Minibinder mutations against a Marinilabiliaceae response regulator receiver

The site on this response regulator receiver from Marinilabiliaceae poses a mixed chemical problem. Its helices expose aliphatic side chains among polar and acidic ones, while nearby loops present charges and open backbone. A binder has to cover the nonpolar surface without leaving buried polar groups short of partners.

Target sequence: MQNSSGYILVVDDSQTNNVLLEAVLSEGGYATQIAMSASEAWAMIYKDRPALILLDLLMPKISGFQLLERMKAKEAYAGIPVIIVSALSDPETARVLKDMGADDFYSKPLDIPGLLNRISQLYKAPV

Starting minibinder, 85 residues: SRREGMRLIEYVFEVFRDAYRESKRRIREAGGEEAERTRRRLELDMENVTSLLRQLLELIMGPALTLEFNFGEEDVTMRVVPRPQ

In silico complex, binder last:
């Protein structure tokens, strides 16, 4: 039974972070695709809906907030789980993200077992 | 396999090493706010990358091994070492 179809979209403008997360997710058994910007991420979501999104807020020009807002405003995409990963741990920012519909928030440096466990709880593999 | 897992770790490290060297160059060449922002970003990446690479090694190779990093002025090196008892 091939029930690991689908992919996690990683949205981060850092090649180092993207390669690292791709390696971590591969060890968890997840296929990944990478977007280097919010614009690229949006195009990929439109073309092929991911099962889950890992989103870094500290991309240039506050584009991570805009992506989250646009996704949650559209019924077709509002159900896609979004985990925020950020070097920022400000409680005000976390509250705003929750109000915008983020499913969880993790500060860097990441806890791999914890992240993988949360992904397993949220991941909606297509049947 | 153990060989495939180690190659993955080495690949991720090389990507980080290139970014480290680039960041160090930018800090020297830029002034003011840009240099400070780059230095702060680098310090966070150093913590995040080393932590995640050690965790990745443990997932792939088991808990007997860990990684040591040596951060120099312009470069960084990494080697696999036994985990202390």
């Amino acid at each position: 039974m091939q029930n690991s179809s689908g992919y996690i979209l990683v949205v981060d403008d850092s090649q180092t972070n993207n390669v690292l997360l791709e390696a971590v997710l591969s060890e968890g058994g997840y296929a990944t695709q990478i977007a280097m910007s919010a614009s690229e991420a949006w195009a990929m979501i439109y073309k092929d809906r991911p099962a889950l999104i890992l989103l870094d807020l500290l991309m240039p020009k506050i584009s991570g907030f805009q992506l989250l807002e646009r996704m949650k405003a559209k019924e077709a995409y509002a159900g896609i789980p979004v985990i925020i990963v950020s070097a920022l741990s400000d409680p005000e920012t976390a509250r705003v993200l929750k109000d915008m519909g983020a499913d969880d928030f993790y500060s860097k440096p990441l806890d791999i077992p914890g992240l993988l466990n949360r992904i397993s709880q949220l991941y909606k593999a297509p049947v | 396999s153990r060989r495939e897992g180690m190659r993955l770790i080495e690949y991720v490290f090389e990507v980080f090493r290139d970014a480290y060297r680039e960041s160090k160059r930018r800090i020297r060449e830029a002034g003011g706010e840009e240099a400070e922002r780059t230095r702060r970003r680098l310090e966070l990446d150093m913590e995040n990358v080393t932590s995640l690479l050690r965790q990745l090694l443990e997932l792939i190779m088991g808990p007997a091994l860990t990684l040591e990093f040596n951060f120099g002025e312009e470069d960084v090196t990494m080697r696999v070492v036994p985990r202390p008892q």

All structures and binding outcomes here are computed predictions, and none comes from an assay.

At the start, L8, Y11, V12, V15 and F16 of binder helix 1 lie along the target helix bearing Q15, T16, V19, L20 and A23. Binder helix 2 meets the target segment from K108 to I112 and also reaches target L20 and E27. Each mutant is made from the running best and compared with it, beginning with the starting design.

Mutant 1. N48I, in binder helix 2, is predicted to bind worse. The asparagine rests against target loop residues K108 and P109, whereas the isoleucine mutant cannot be placed reliably on the target. A branched hydrocarbon may suit this loop edge less well than a small neutral amide. The starting design remains the running best.

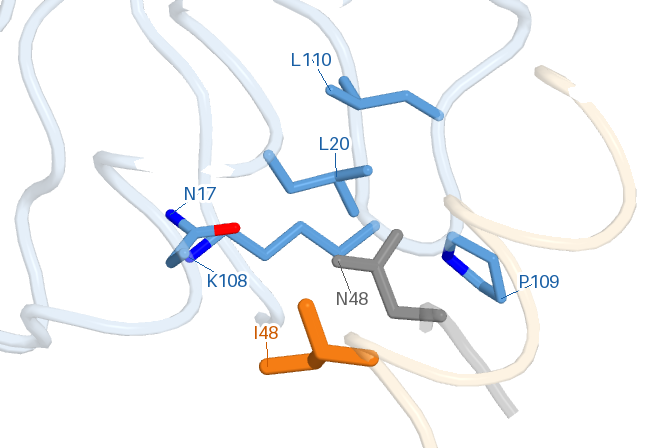
Binder mutation N48I, with the old side chain in gray, the new one in orange, and target N17, L20, K108, P109 and L110 in blue. Dashes in these pictures mark polar contacts in a single prediction; the text counts only contacts that most of the models share.

Mutant 2. With D45L in helix 2, the design is predicted to bind far better. The aspartate only grazes target N17, while the leucine settles against target T16. Elsewhere, binder N48 loses its contact with target P109. The likely gain is that a carboxylate, costly to strip of water, gives way to an aliphatic group of suitable size for the threonine surface. D45L is carried forward.

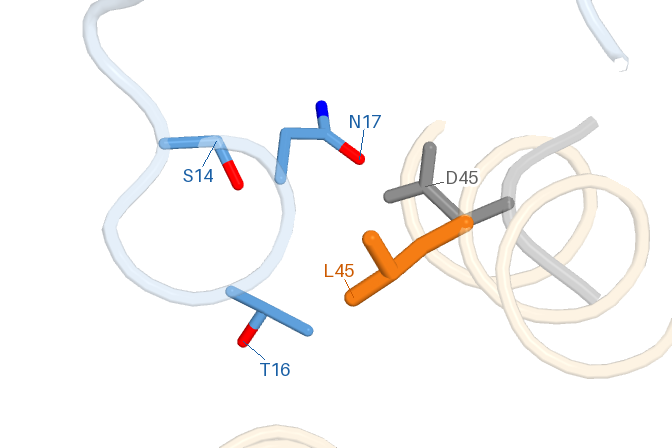
Binder mutation D45L beside target S14, T16 and N17.

Mutant 3. Q55R, also in helix 2, is predicted to bind far worse. The glutamine hydrogen-bonds to the backbone of target L110 and I112 and leans on I112. With arginine, no dependable binding arrangement emerges. An amide can both donate and accept hydrogen bonds, so the longer, donor-only arginine probably cannot match the same backbone groups. Q55 stays.

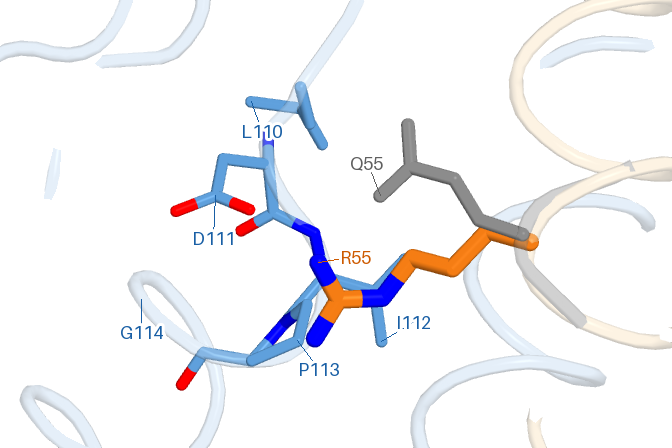
Q55R laid onto the earlier design's pose, with target L110, D111, I112, P113 and G114.

Mutant 4. The helix 2 mutation L53F gives a design predicted to bind worse. Leucine and phenylalanine both touch target L20, so the contacts do not explain the difference. The running best keeps its leucine.

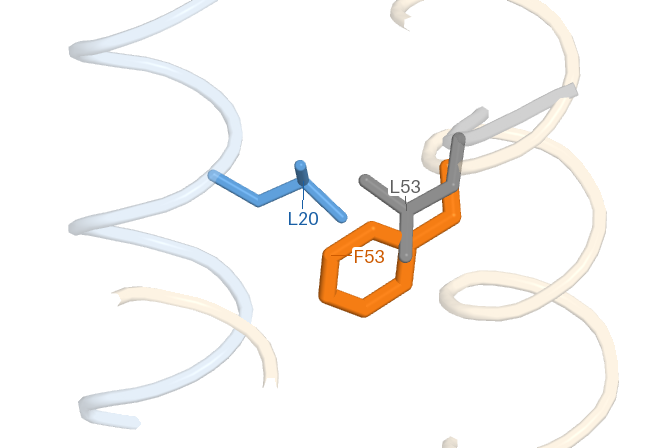
Binder mutation L53F next to target L20.

Mutant 5. L59R, toward the end of helix 2, is predicted to bind better. The leucine scarcely reaches target E27 and I112, whereas the arginine lies against I112. Its long side chain may supply the reach to cover that nonpolar residue. A positive charge near E27 could also help, although no salt bridge is modelled. L59R joins D45L in the running best.

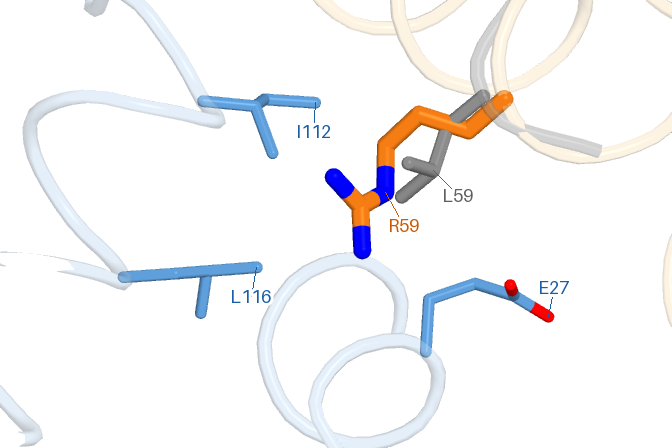
Binder mutation L59R with target E27, I112 and L116.

Mutant 6. At the same position, R59G is predicted to bind far worse. Glycine has no side chain to replace the arginine's contact with target I112, and the binder's placement becomes uncertain. Lost packing is a plausible cause, perhaps compounded by glycine's tendency to loosen a helix. R59 is retained.

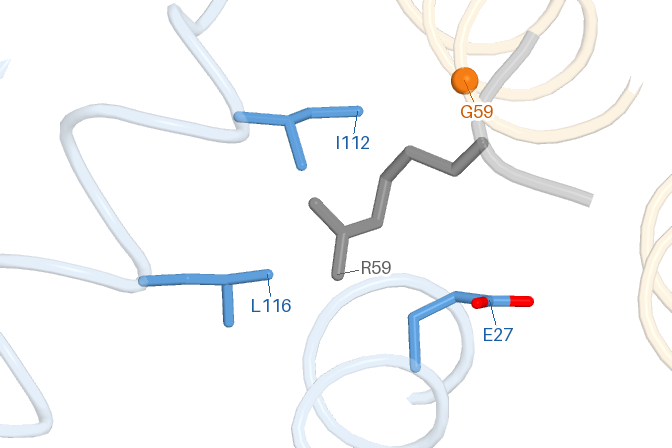
Binder mutation R59G near target E27, I112 and L116.

Mutant 7. The mutant carrying L56N in helix 2 is predicted to bind far worse. The leucine spans target A23, V24, E27 and I112, bridging neighbouring helices, and the asparagine version yields no trustworthy complex. A polar amide would presumably give up water in this largely nonpolar patch and get little in return. The mutation is dropped.

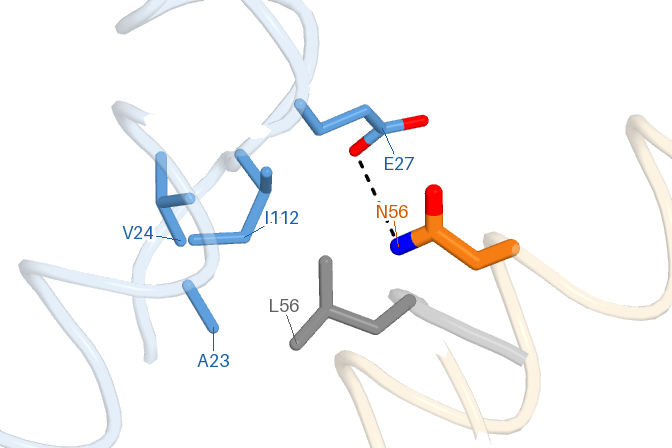
Binder mutation L56N among target A23, V24, E27 and I112.

Mutant 8. R59S, back near the end of helix 2, is predicted to bind far worse. Arginine reaches target I112, but with serine the binder has no well-defined position on the target. Taken with the glycine result, this suggests that a short side chain cannot span the gap. The running best is unchanged.

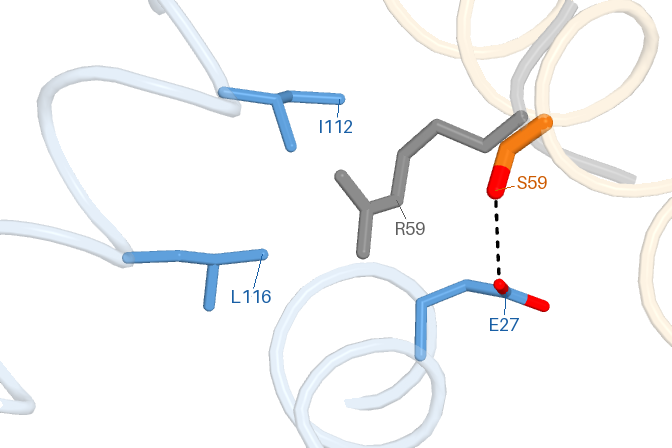
Binder mutation R59S alongside target E27, I112 and L116.

Mutant 9. With L52F in helix 2, the binder is predicted to bind far worse. The leucine sits among target L20, L110 and I112, where helix and loop meet, and the mutant's contacts cannot be assigned with confidence. Phenylalanine is also nonpolar, so the probable difficulty is fitting a large, rigid ring into this space. It is not kept.

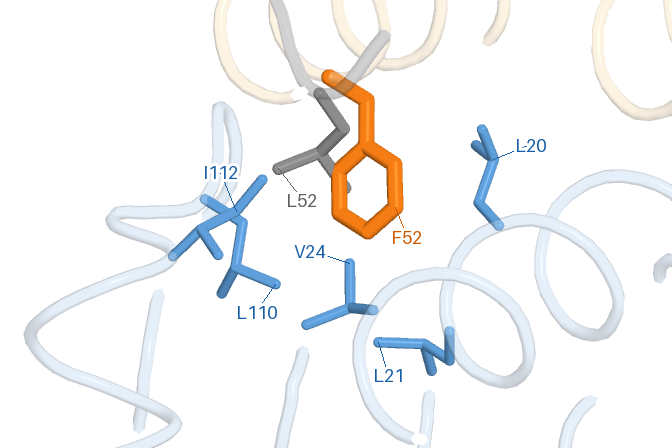
Binder mutation L52F with target L20, L21, V24, L110 and I112.

Mutant 10. F16M, in helix 1, is predicted to bind far worse. The binder's phenylalanine covers target T16, while the methionine mutant finds no convincing fit. A flexible thioether chain may be a poor substitute for the flat ring, either against the threonine or in supporting the binder's own fold. F16 stays.

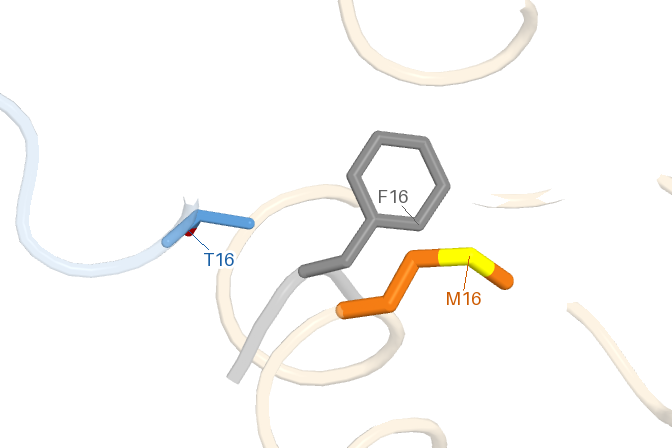
Binder mutation F16M beside target T16.

Mutant 11. Making L45F in helix 2 gives a mutant predicted to bind far worse. Leucine contacts target T16, and with phenylalanine the complex is too uncertain to read. Since leucine outperforms both aspartate and phenylalanine, the position appears to favor a nonpolar side chain of moderate size. L45 remains.

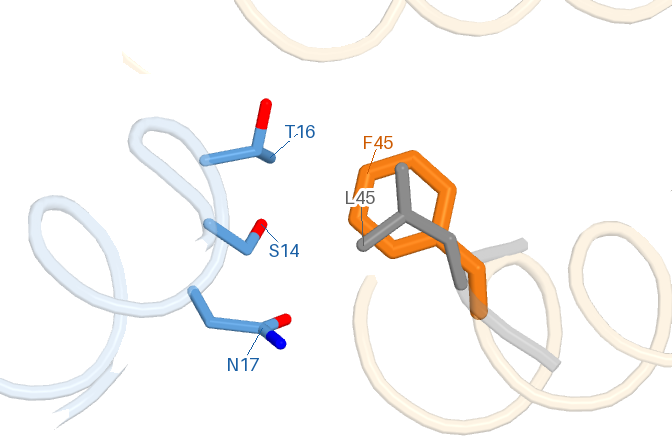
Binder mutation L45F near target S14, T16 and N17.

Mutant 12. L56K in helix 2 is predicted to bind far worse. The leucine's seat on target A23, V24, E27 and I112 gives way to an unresolved binding mode. Lysine could in principle pair with E27, but this result and L56N together suggest that covering the nonpolar patch matters more. The running best keeps L56.

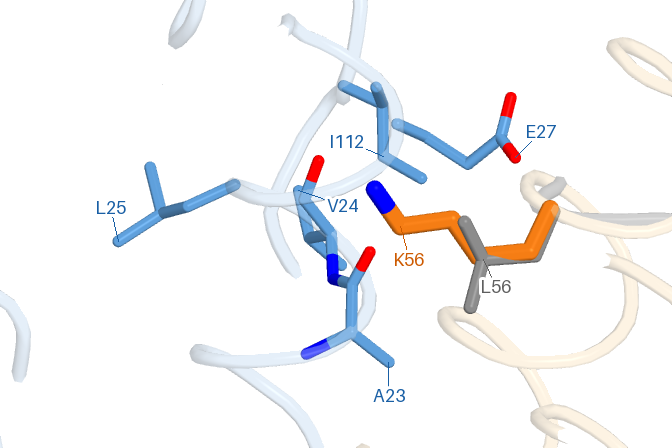
L56K laid onto the earlier design's pose, with target A23, V24, L25, E27 and I112.

Mutant 13. The helix 2 mutant R59H is predicted to bind far worse. Histidine touches target E27 and hydrogen-bonds to it, but gives up the arginine's contact with target I112. Binder V15 also parts from target Q15, and binder L53 from target L20. The new hydrogen bond apparently does not repay the packing lost along both binder helices. R59 stays.

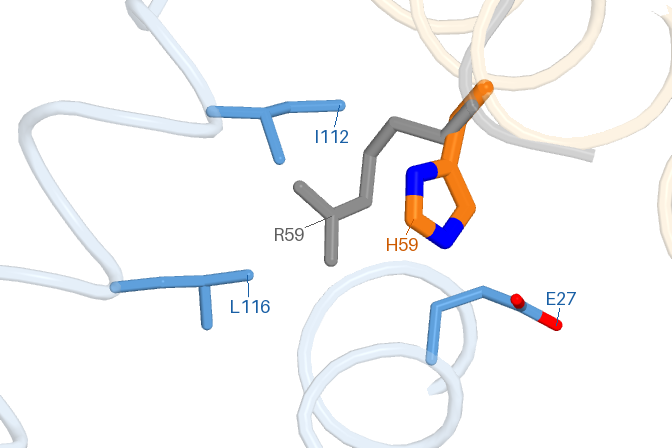
Binder mutation R59H with target E27, I112 and L116.

Mutant 14. In helix 1, L8F is predicted to bind far worse. The leucine lies on target A23, and the phenylalanine mutant has no reliable orientation. Alanine's small side chain lets helices approach closely, which may leave too little room for an aromatic ring. L8 is retained.

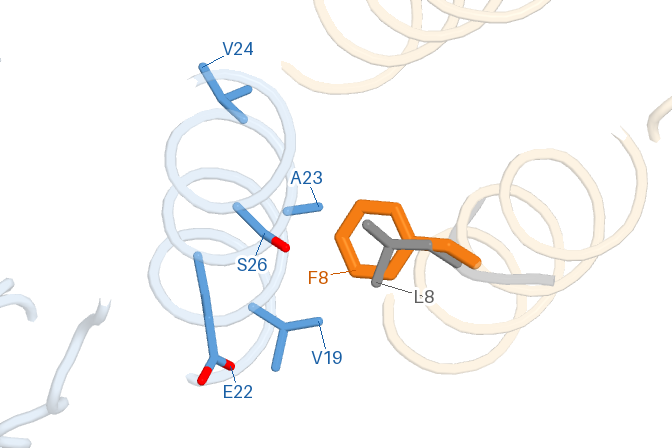
L8F laid onto the earlier design's pose, with target V19, E22, A23, V24 and S26.

Mutant 15. With L52T in helix 2, the design is predicted to bind better. Threonine keeps the leucine's contacts with target L20 and I112 but no longer touches target L110. Meanwhile binder N48, a helical turn away, gains a hydrogen bond to the L110 backbone. The smaller side chain may let the amide and the loop come together, a reading consistent with the poor result for bulky L52F. L52T is carried forward with D45L and L59R.

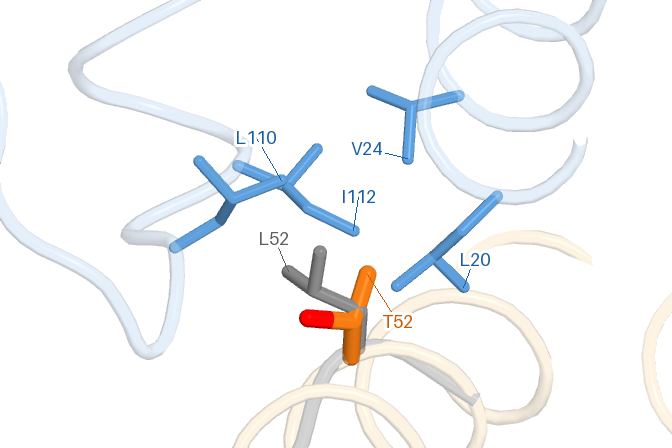
Binder mutation L52T among target L20, V24, L110 and I112.

Mutant 16. N48E in helix 2 is predicted to bind worse. In the running best, the asparagine hydrogen-bonds to target N17 and the L110 backbone while resting against K108. Glutamate touches target L20 and K108 but makes neither hydrogen bond. Like isoleucine, its side chain lacks a donor, which may explain why both fall short of the amide. N48 stays.

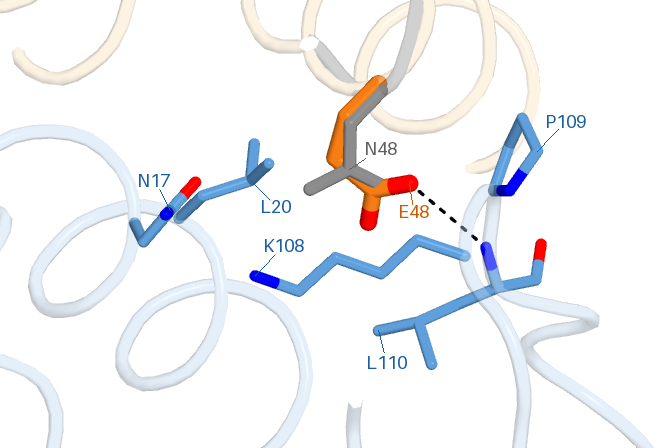
Binder mutation N48E with target N17, L20, K108, P109 and L110.

Mutant 17. Shortening a helix 2 amide through Q55N gives a design predicted to bind worse. Asparagine still touches target I112, but the glutamine's hydrogen bonds to the L110 and I112 backbone are gone, as is the bond from binder N48 to target L110. The same functional group on a chain one methylene shorter seems unable to reach its partners. Q55 is kept.

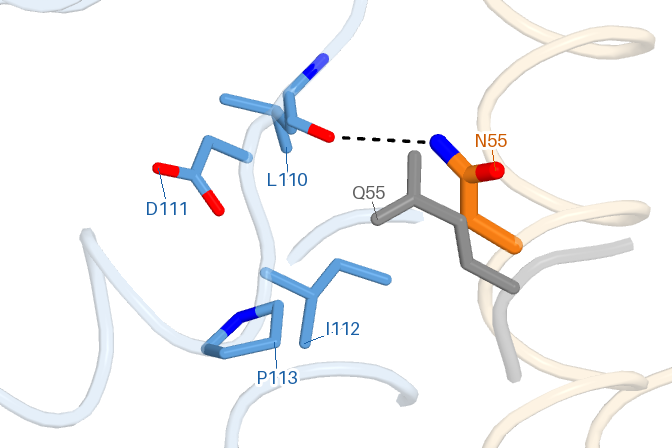
Binder mutation Q55N beside target L110, D111, I112 and P113.

The best design overall is mutant 15, which carries D45L, L52T and L59R. It is predicted to bind far better than the starting design, and its interface is modelled with confidence.

Final sequence: SRREGMRLIEYVFEVFRDAYRESKRRIREAGGEEAERTRRRLELLMENVTSTLRQLLERIMGPALTLEFNFGEEDVTMRVVPRPQ

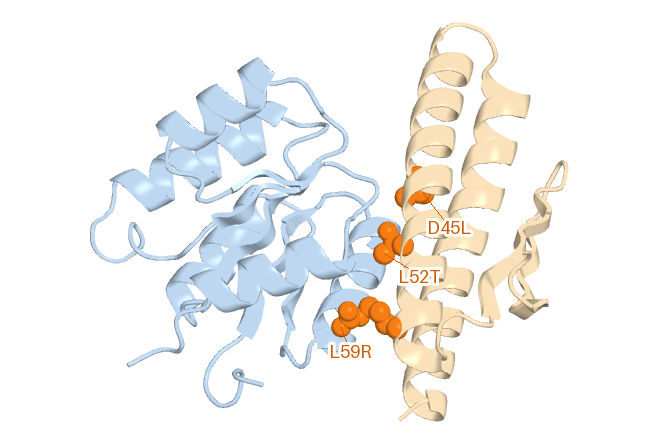
The whole final complex, with the target in pale blue, the binder in pale orange and the side chains that differ from the start as orange spheres.

The predictions favor a binder that covers the target's nonpolar surface with closely sized side chains. On helix 1, that means L8 against target A23 and aromatic F16 against target T16, with the unvaried Y11, V12 and V15 around target V19. On helix 2, leucine is favored at position 45 against target T16, at 53 against target L20, and at 56 across target A23, E27 and I112. Position 52 does best with a compact threonine, and position 59 with an arginine long enough to lie on target I112.

Along the target loop, the predictions favor neutral amides of matching length: binder N48 for target N17 and the L110 backbone, and binder Q55 for the backbone of L110 and I112. They disfavor changing the length or charge of these amides, placing phenylalanine at binder positions 8, 45, 52 or 53, putting aspartate at 45 or a polar side chain at 56, and replacing R59 with a shorter residue, even one that gains a hydrogen bond to target E27.